The target is the bacterial small ribosomal subunit protein bS6: MRNYEIMFIVRPTLGEDEVKKVVKDFSDIITKNGGKVTKEENMGQRELAYEIKDFKSGYYFVFEVEAKDNKAIKEFDRLALINNDIVRHLITKVEE

Our starting nanobody, numbered sequentially along its chain, is: EVQLVESGGGLVQAGGSLRLSCVASGISISSLYMAWYRQPPGNERDWVATILKKGTGYADSVKGRFTVSRDNAKNTLYLQMNSLEPEDTATYYCWDFTNQIWGQGTLVTVSS

Predicted complex (target, then binder):
């Protein structure tokens, strides 16, 4: 069993309902691909470390993810890279 | 006041190793999401490594050579850098995602 933590940033120009939909869609990507989101953290709106895609801030979320393999993480990564609402994402793995 | 102070930079030959430290004051690092970034001369800051609650992640260019870790007792984030290359020459910064704070940076110069 593998444990991951994913931080991702939703662009700041979306309304609250739009942000919730993005977060739900990416949670569903994990569960549809054999993972489990064991915890979701909403960190709120925060500044970026540097400007990305002309944004200086965004809505930060962290998923804790449990999975048997990397299928869910690879699909999350692929879809986040092409989604215009995701400013950036960072995938970390818990090592033993 | 919350501050991050980097240290451990210096001049090192290619193939060498350095360990960078980022000491936090005014807050415990055990609850922080943190990262290392670097700014090569004349370039923008690039992401190097991130540590969240327990997970770590690395840029492809440093994976296998760099290790991020924290020592909660010393309130310090570390970046262990092995097999250094001239392309690793940069000012290295620690970043606190939680409080949105940069350290002042520490210069690493890797000579061939």
């Amino acid at each position: 069993m593998r444990n991951y933590e994913i931080m991702f940033i939703v662009r700041p120009t979306l309304g609250e309902d739009e942000v919730k939909k993005v977060v739900k869609d990416f949670s569903d990507i994990i569960t549809k691909n054999g993972g489990k989101v064991t915890k979701e953290e909403n960190m709120g709106q925060r500044e970026l470390a540097y400007e990305i895609k002309d944004f200086k801030s965004g809505y930060y979320f962290v998923f804790e993810v449990e999975a048997k393999d990397n299928k869910a993480i690879k699909e999350f990564d692929r879809l986040a890279l092409i989604n215009n609402d995701i400013v950036r994402h960072l995938i970390t793995k818990v090592e033993e | 006041e919350v501050q991050l102070v980097e240290s451990g930079g210096g001049l090192v030959q290619a193939g060498g190793s350095l360990r960078l430290s980022c000491v936090a004051s005014g807050i415990s690092i055990s609850s922080l999401y943190m990262a290392w970034y670097r700014q090569p001369p004349g370039n923008e800051r690039d992401w190097v490594a991130t540590i969240l609650k327990k997970g770590t992640g690395y840029a492809d260019s440093v994976k296998g050579r760099f290790t991020v870790s924290r020592d909660n007792a010393k309130n310090t984030l570390y970046l262990q850098m092995n097999s250094l290359e001239p392309e690793d020459t940069a000012t290295y910064y620690c970043w606190d995602f939680t409080n949105q704070i940069w350290g002042q940076g520490t210069l690493v110069t890797v000579s061939s």

All structures and outcomes here come from computer predictions, with nothing measured in the lab.

The first variant makes Y33R in the binder's CDR1 and G55K in CDR2, and it scores far below the start. Y33 normally lies against the target's M7, E41, M43 and V62 and hydrogen-bonds to E41, while G55 bonds through its backbone to target E5. The variant has no reliable pose, so we cannot see which change does the damage.

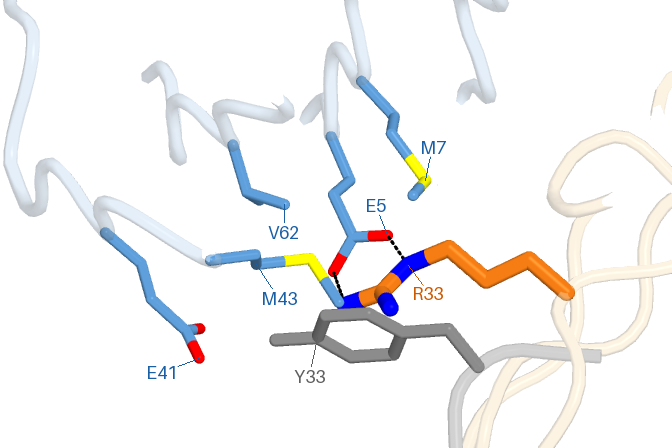
Y33R near target M7, E41, M43 and V62, with the old side chain gray, the new one orange and target residues blue. The close-ups each come from a single predicted structure, whose polar contacts are dashed; the description keeps to bonds found in a majority of the models.

Next come G55P and T56V in CDR2, which are predicted to weaken binding greatly. No dependable pose emerges. Proline's rigid backbone may upset a stretch that bonds to both E5 and the backbone of target K93.

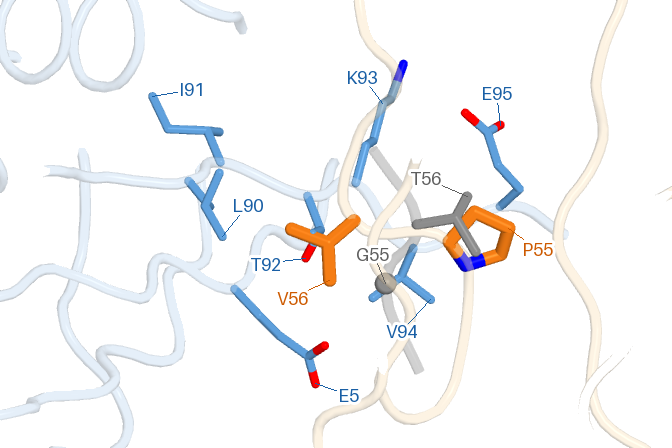
G55P and T56V laid onto the earlier design's pose, near target E5, T92 and K93.

With K54R and T56K, also in CDR2, predicted binding is improved. Position 54 still bonds to E5 and rests on target V94, and position 56 keeps its backbone bond to K93. These unchanged contacts don't explain the gain. We carry both changes forward as the best design so far.

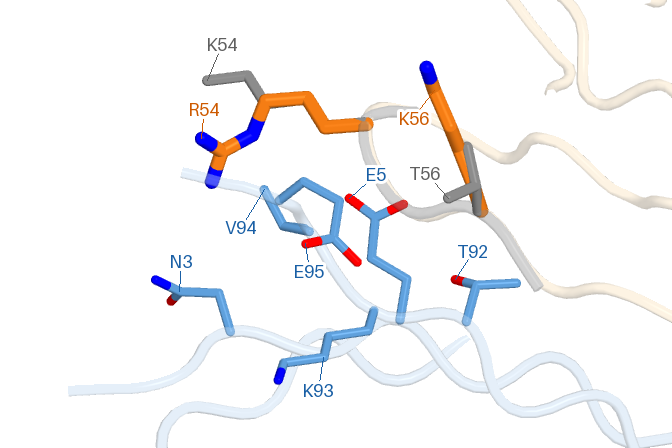
K54R and T56K beside target E5, K93 and V94.

Now K56T is paired with Q100K in CDR3, and the variant ranks worse. The K93 bond survives. K100 still lies against target R46 and E47, but lacks glutamine's hydrogen bond to the E47 backbone. Either change could be responsible.

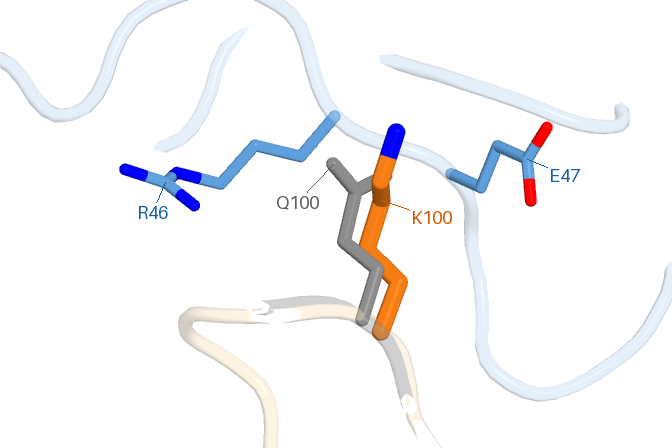
Q100K beside target R46 and E47.

K56F with F97W is expected to hurt. In CDR3, W97 retains phenylalanine's contacts with target M7, Y60 and L90 and adds A49, but the binder's framework W47 loses touch with target R88. The K93 bond holds. Perhaps the larger ring shifts the fit, or perhaps the lysine is missed.

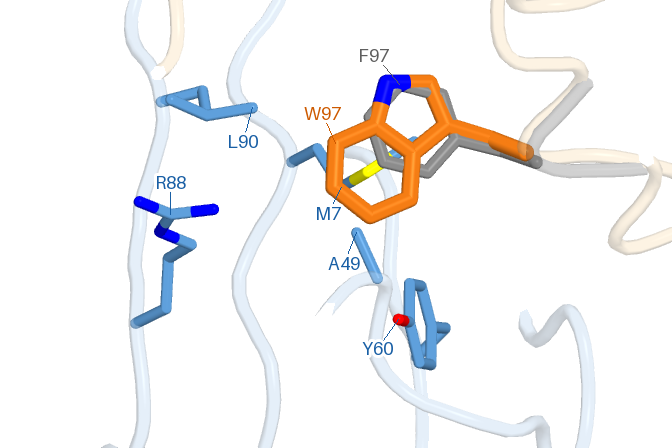
F97W among target M7, A49, Y60, R88 and L90.

Combining Y33R with L52P scores far below the best design so far, and the pose becomes uncertain. L52, in CDR2, normally nestles against target E5, M7 and T92. Both replaced side chains cover M7, so losing hydrophobic packing there is a plausible cause.

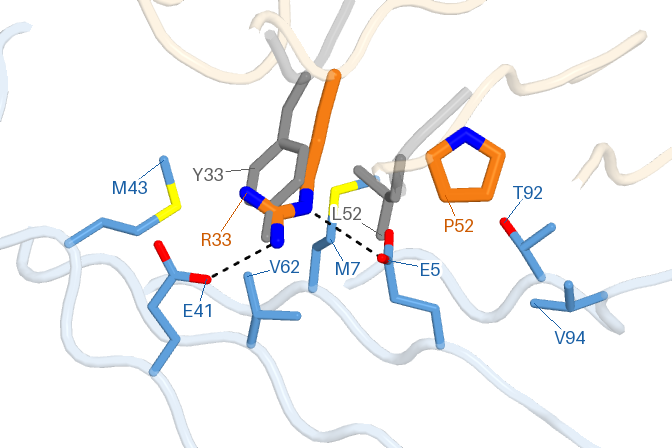
Y33R and L52P around target E5, M7, E41 and T92.

For R54Y and G55V, predicted binding is sharply reduced, with no trustworthy pose. Both original residues bond to E5 through their backbones, and branched valine may not manage a conformation that comes easily to glycine.

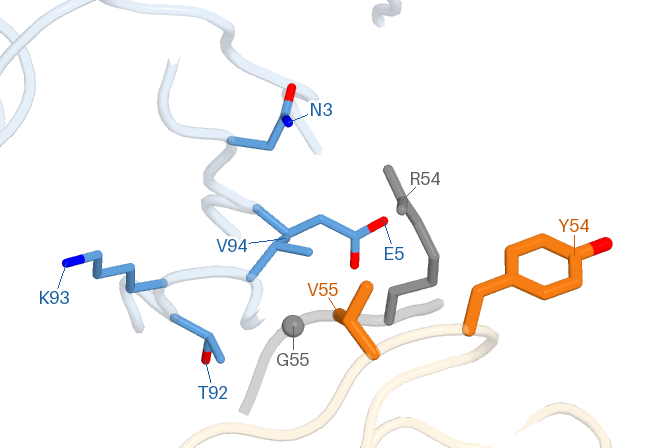
R54Y and G55V near target E5, T92 and V94.

R54E and G57D together rank far worse. E54 keeps the E5 and V94 contacts, and D57 presses on target T92, which glycine only grazed. The contacts show no loss, but I suspect that adding negative charge to a loop beside the acidic E5 is costly.

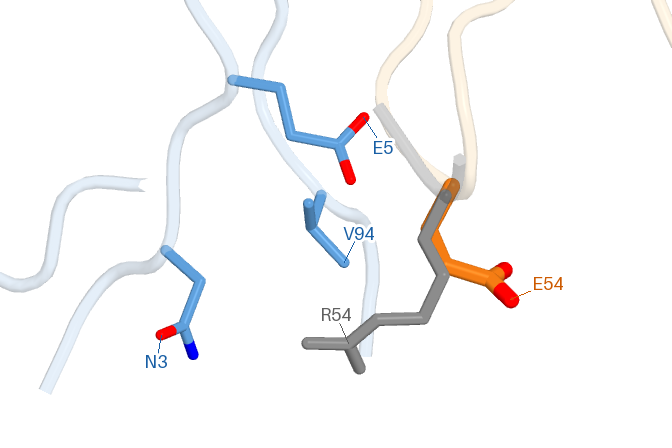
R54E beside target N3, E5 and V94.

Then we have Y33W and F97I, predicted to weaken binding severely. The complex cannot be placed with confidence. Tryptophan lacks tyrosine's hydroxyl for bonding to E41, and isoleucine removes the flat ring against M7, Y60 and L90, so hydrophobicity alone may not be enough.

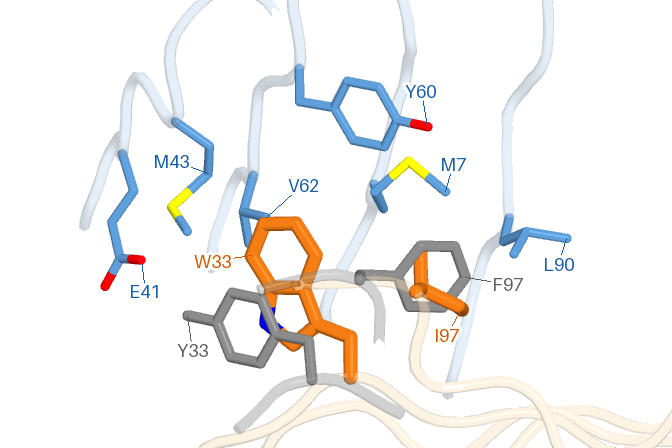
Y33W and F97I near target M7, E41, Y60 and L90.

G55Y with Q100Y is expected to hurt badly, and it yields no reliable pose. One tyrosine replaces the glycine at E5, the other the glutamine against R46 and E47. Crowding at 55 would fit the earlier variants, though Y100 may contribute.

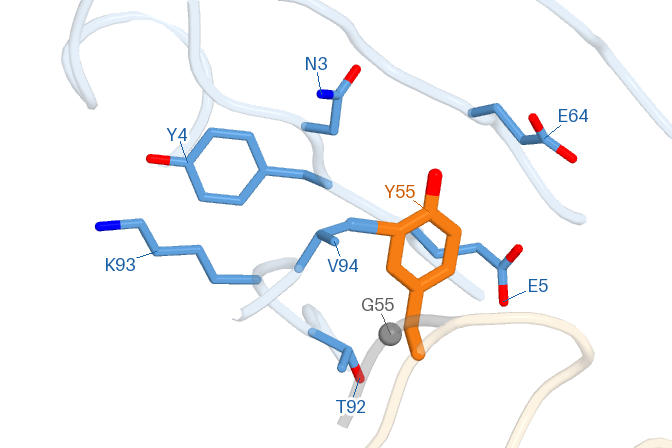
G55Y near target E5, E64, T92 and V94.

R54P and G55W score far below the best design so far, again without a credible pose. Proline has no backbone NH and tryptophan needs a lot of room, so either might disrupt the loop's bonds to E5.

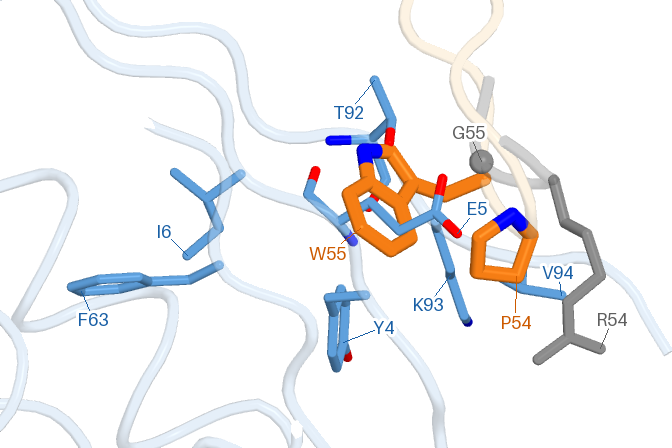
R54P and G55W laid onto the earlier design's pose, near target E5, I6 and V94.

With T50D and L52K in CDR2, predicted binding falls steeply and the pose is unresolved. T50 had rested on L90, and L52 on E5, M7 and T92. Burying charges against that largely nonpolar surface is probably expensive.

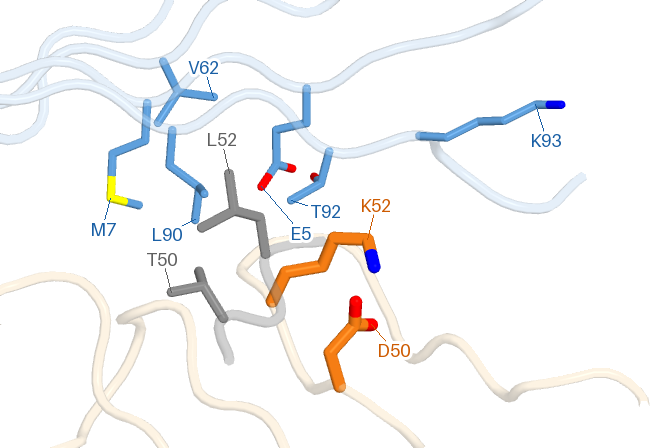
T50D and L52K near target M7, L90 and T92.

K53R in CDR2 and T98N in CDR3 are predicted to strengthen binding. R53 keeps lysine's backbone bond to E5 and salt bridge to target E64, and adds a salt bridge to E41, though it remains near the target's positive K39. N98 preserves the backbone bond to R46. The new bridge may help, but we cannot separate the two changes, and both go forward.

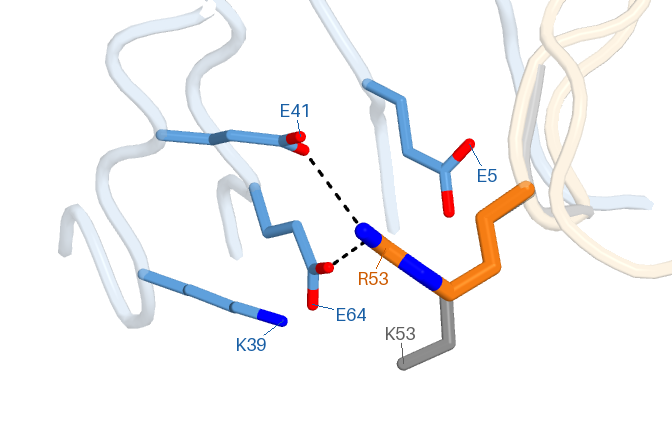
K53R among target E5, K39, E41 and E64.

On that design, R53H with Q100G ranks better. H53 keeps the E5 bond, while both the salt bridges and the like-charge encounter with K39 disappear. G100 gives up glutamine's packing and hydrogen bond, merely brushing E47. Relief of repulsion, or a more flexible CDR3, might outweigh those losses. This becomes the best design so far.

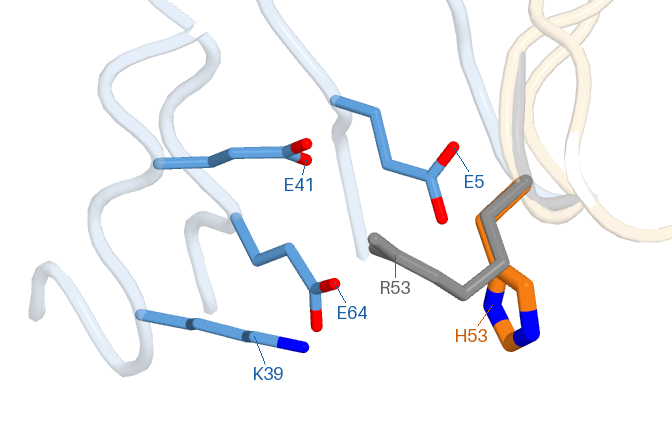
R53H among target E5, K39, E41 and E64.

H53R with K56A is expected to hurt. Arginine recovers its salt bridges, along with its proximity to K39, and A56 keeps the K93 bond. Elsewhere, the binder's W95 gains contact with E47 while F97 loses L90. Those bridges do not guarantee a better prediction, although losing lysine 56 clouds the comparison.

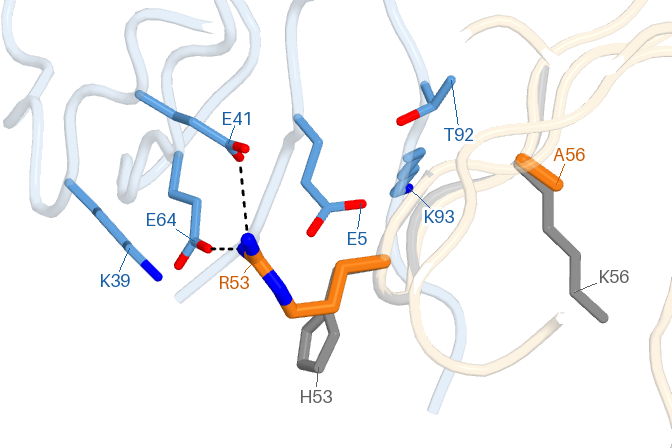
H53R and K56A near target K39, E41, E64 and K93.

Changing T50S and G57N leaves predicted binding greatly reduced. S50 hardly reaches L90, while N57 bonds to the backbone of target I91 and leans on T92. Meanwhile W47 loses L90, L52 loses T92, and K56 loses its K93 bond. A side chain at 57 may wedge the loop away, or the smaller serine may loosen the packing.

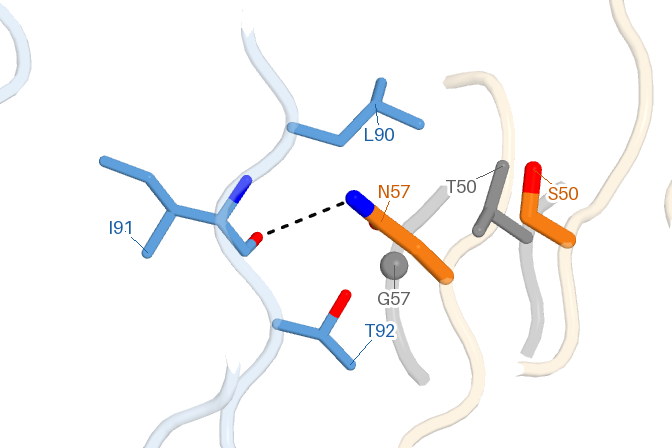
T50S and G57N beside target L90, I91 and T92.

The best design overall carries K53H, K54R, T56K, T98N and Q100G. It ranks far better than the start, with a confidently predicted interface: EVQLVESGGGLVQAGGSLRLSCVASGISISSLYMAWYRQPPGNERDWVATILHRGKGYADSVKGRFTVSRDNAKNTLYLQMNSLEPEDTATYYCWDFNNGIWGQGTLVTVSS

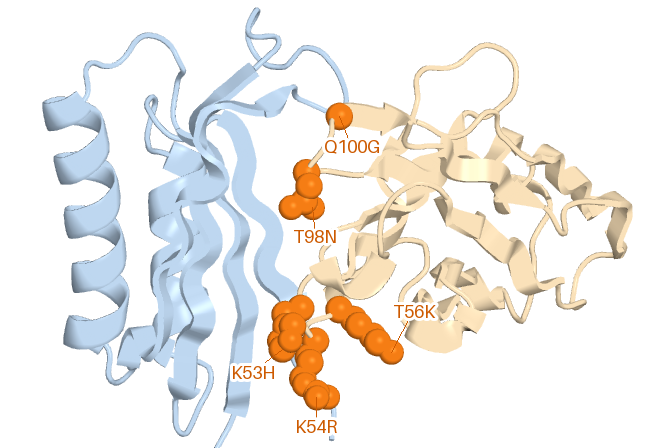
The final complex, with the target pale blue, the binder pale orange and the side chains that differ from the start as orange spheres.

So what does this target want? The predictions favor a well-fitted hydrophobic core, with the binder's Y33, L52 and F97 around target M7, and W47, T50 and F97 on L90. Tyrosine at 33 also supplies a bond to E41. Alongside, the binder's Y37, W95 and W102 cover target A49, though these were never varied.

They also favor backbone hydrogen bonds, from binder positions 53 to 55 to target E5, from 56 to K93, and from 98 to R46. The preferred side chains are histidine at 53, arginine at 54, lysine at 56 and asparagine at 98, with glycine at 100. Keep the glycines at 55 and 57, since every variant replacing either ranks far worse. Avoid proline or acidic residues in CDR2, charges in the core, and resizing its aromatic rings. Because the changes always come in pairs, each single-position preference remains an inference.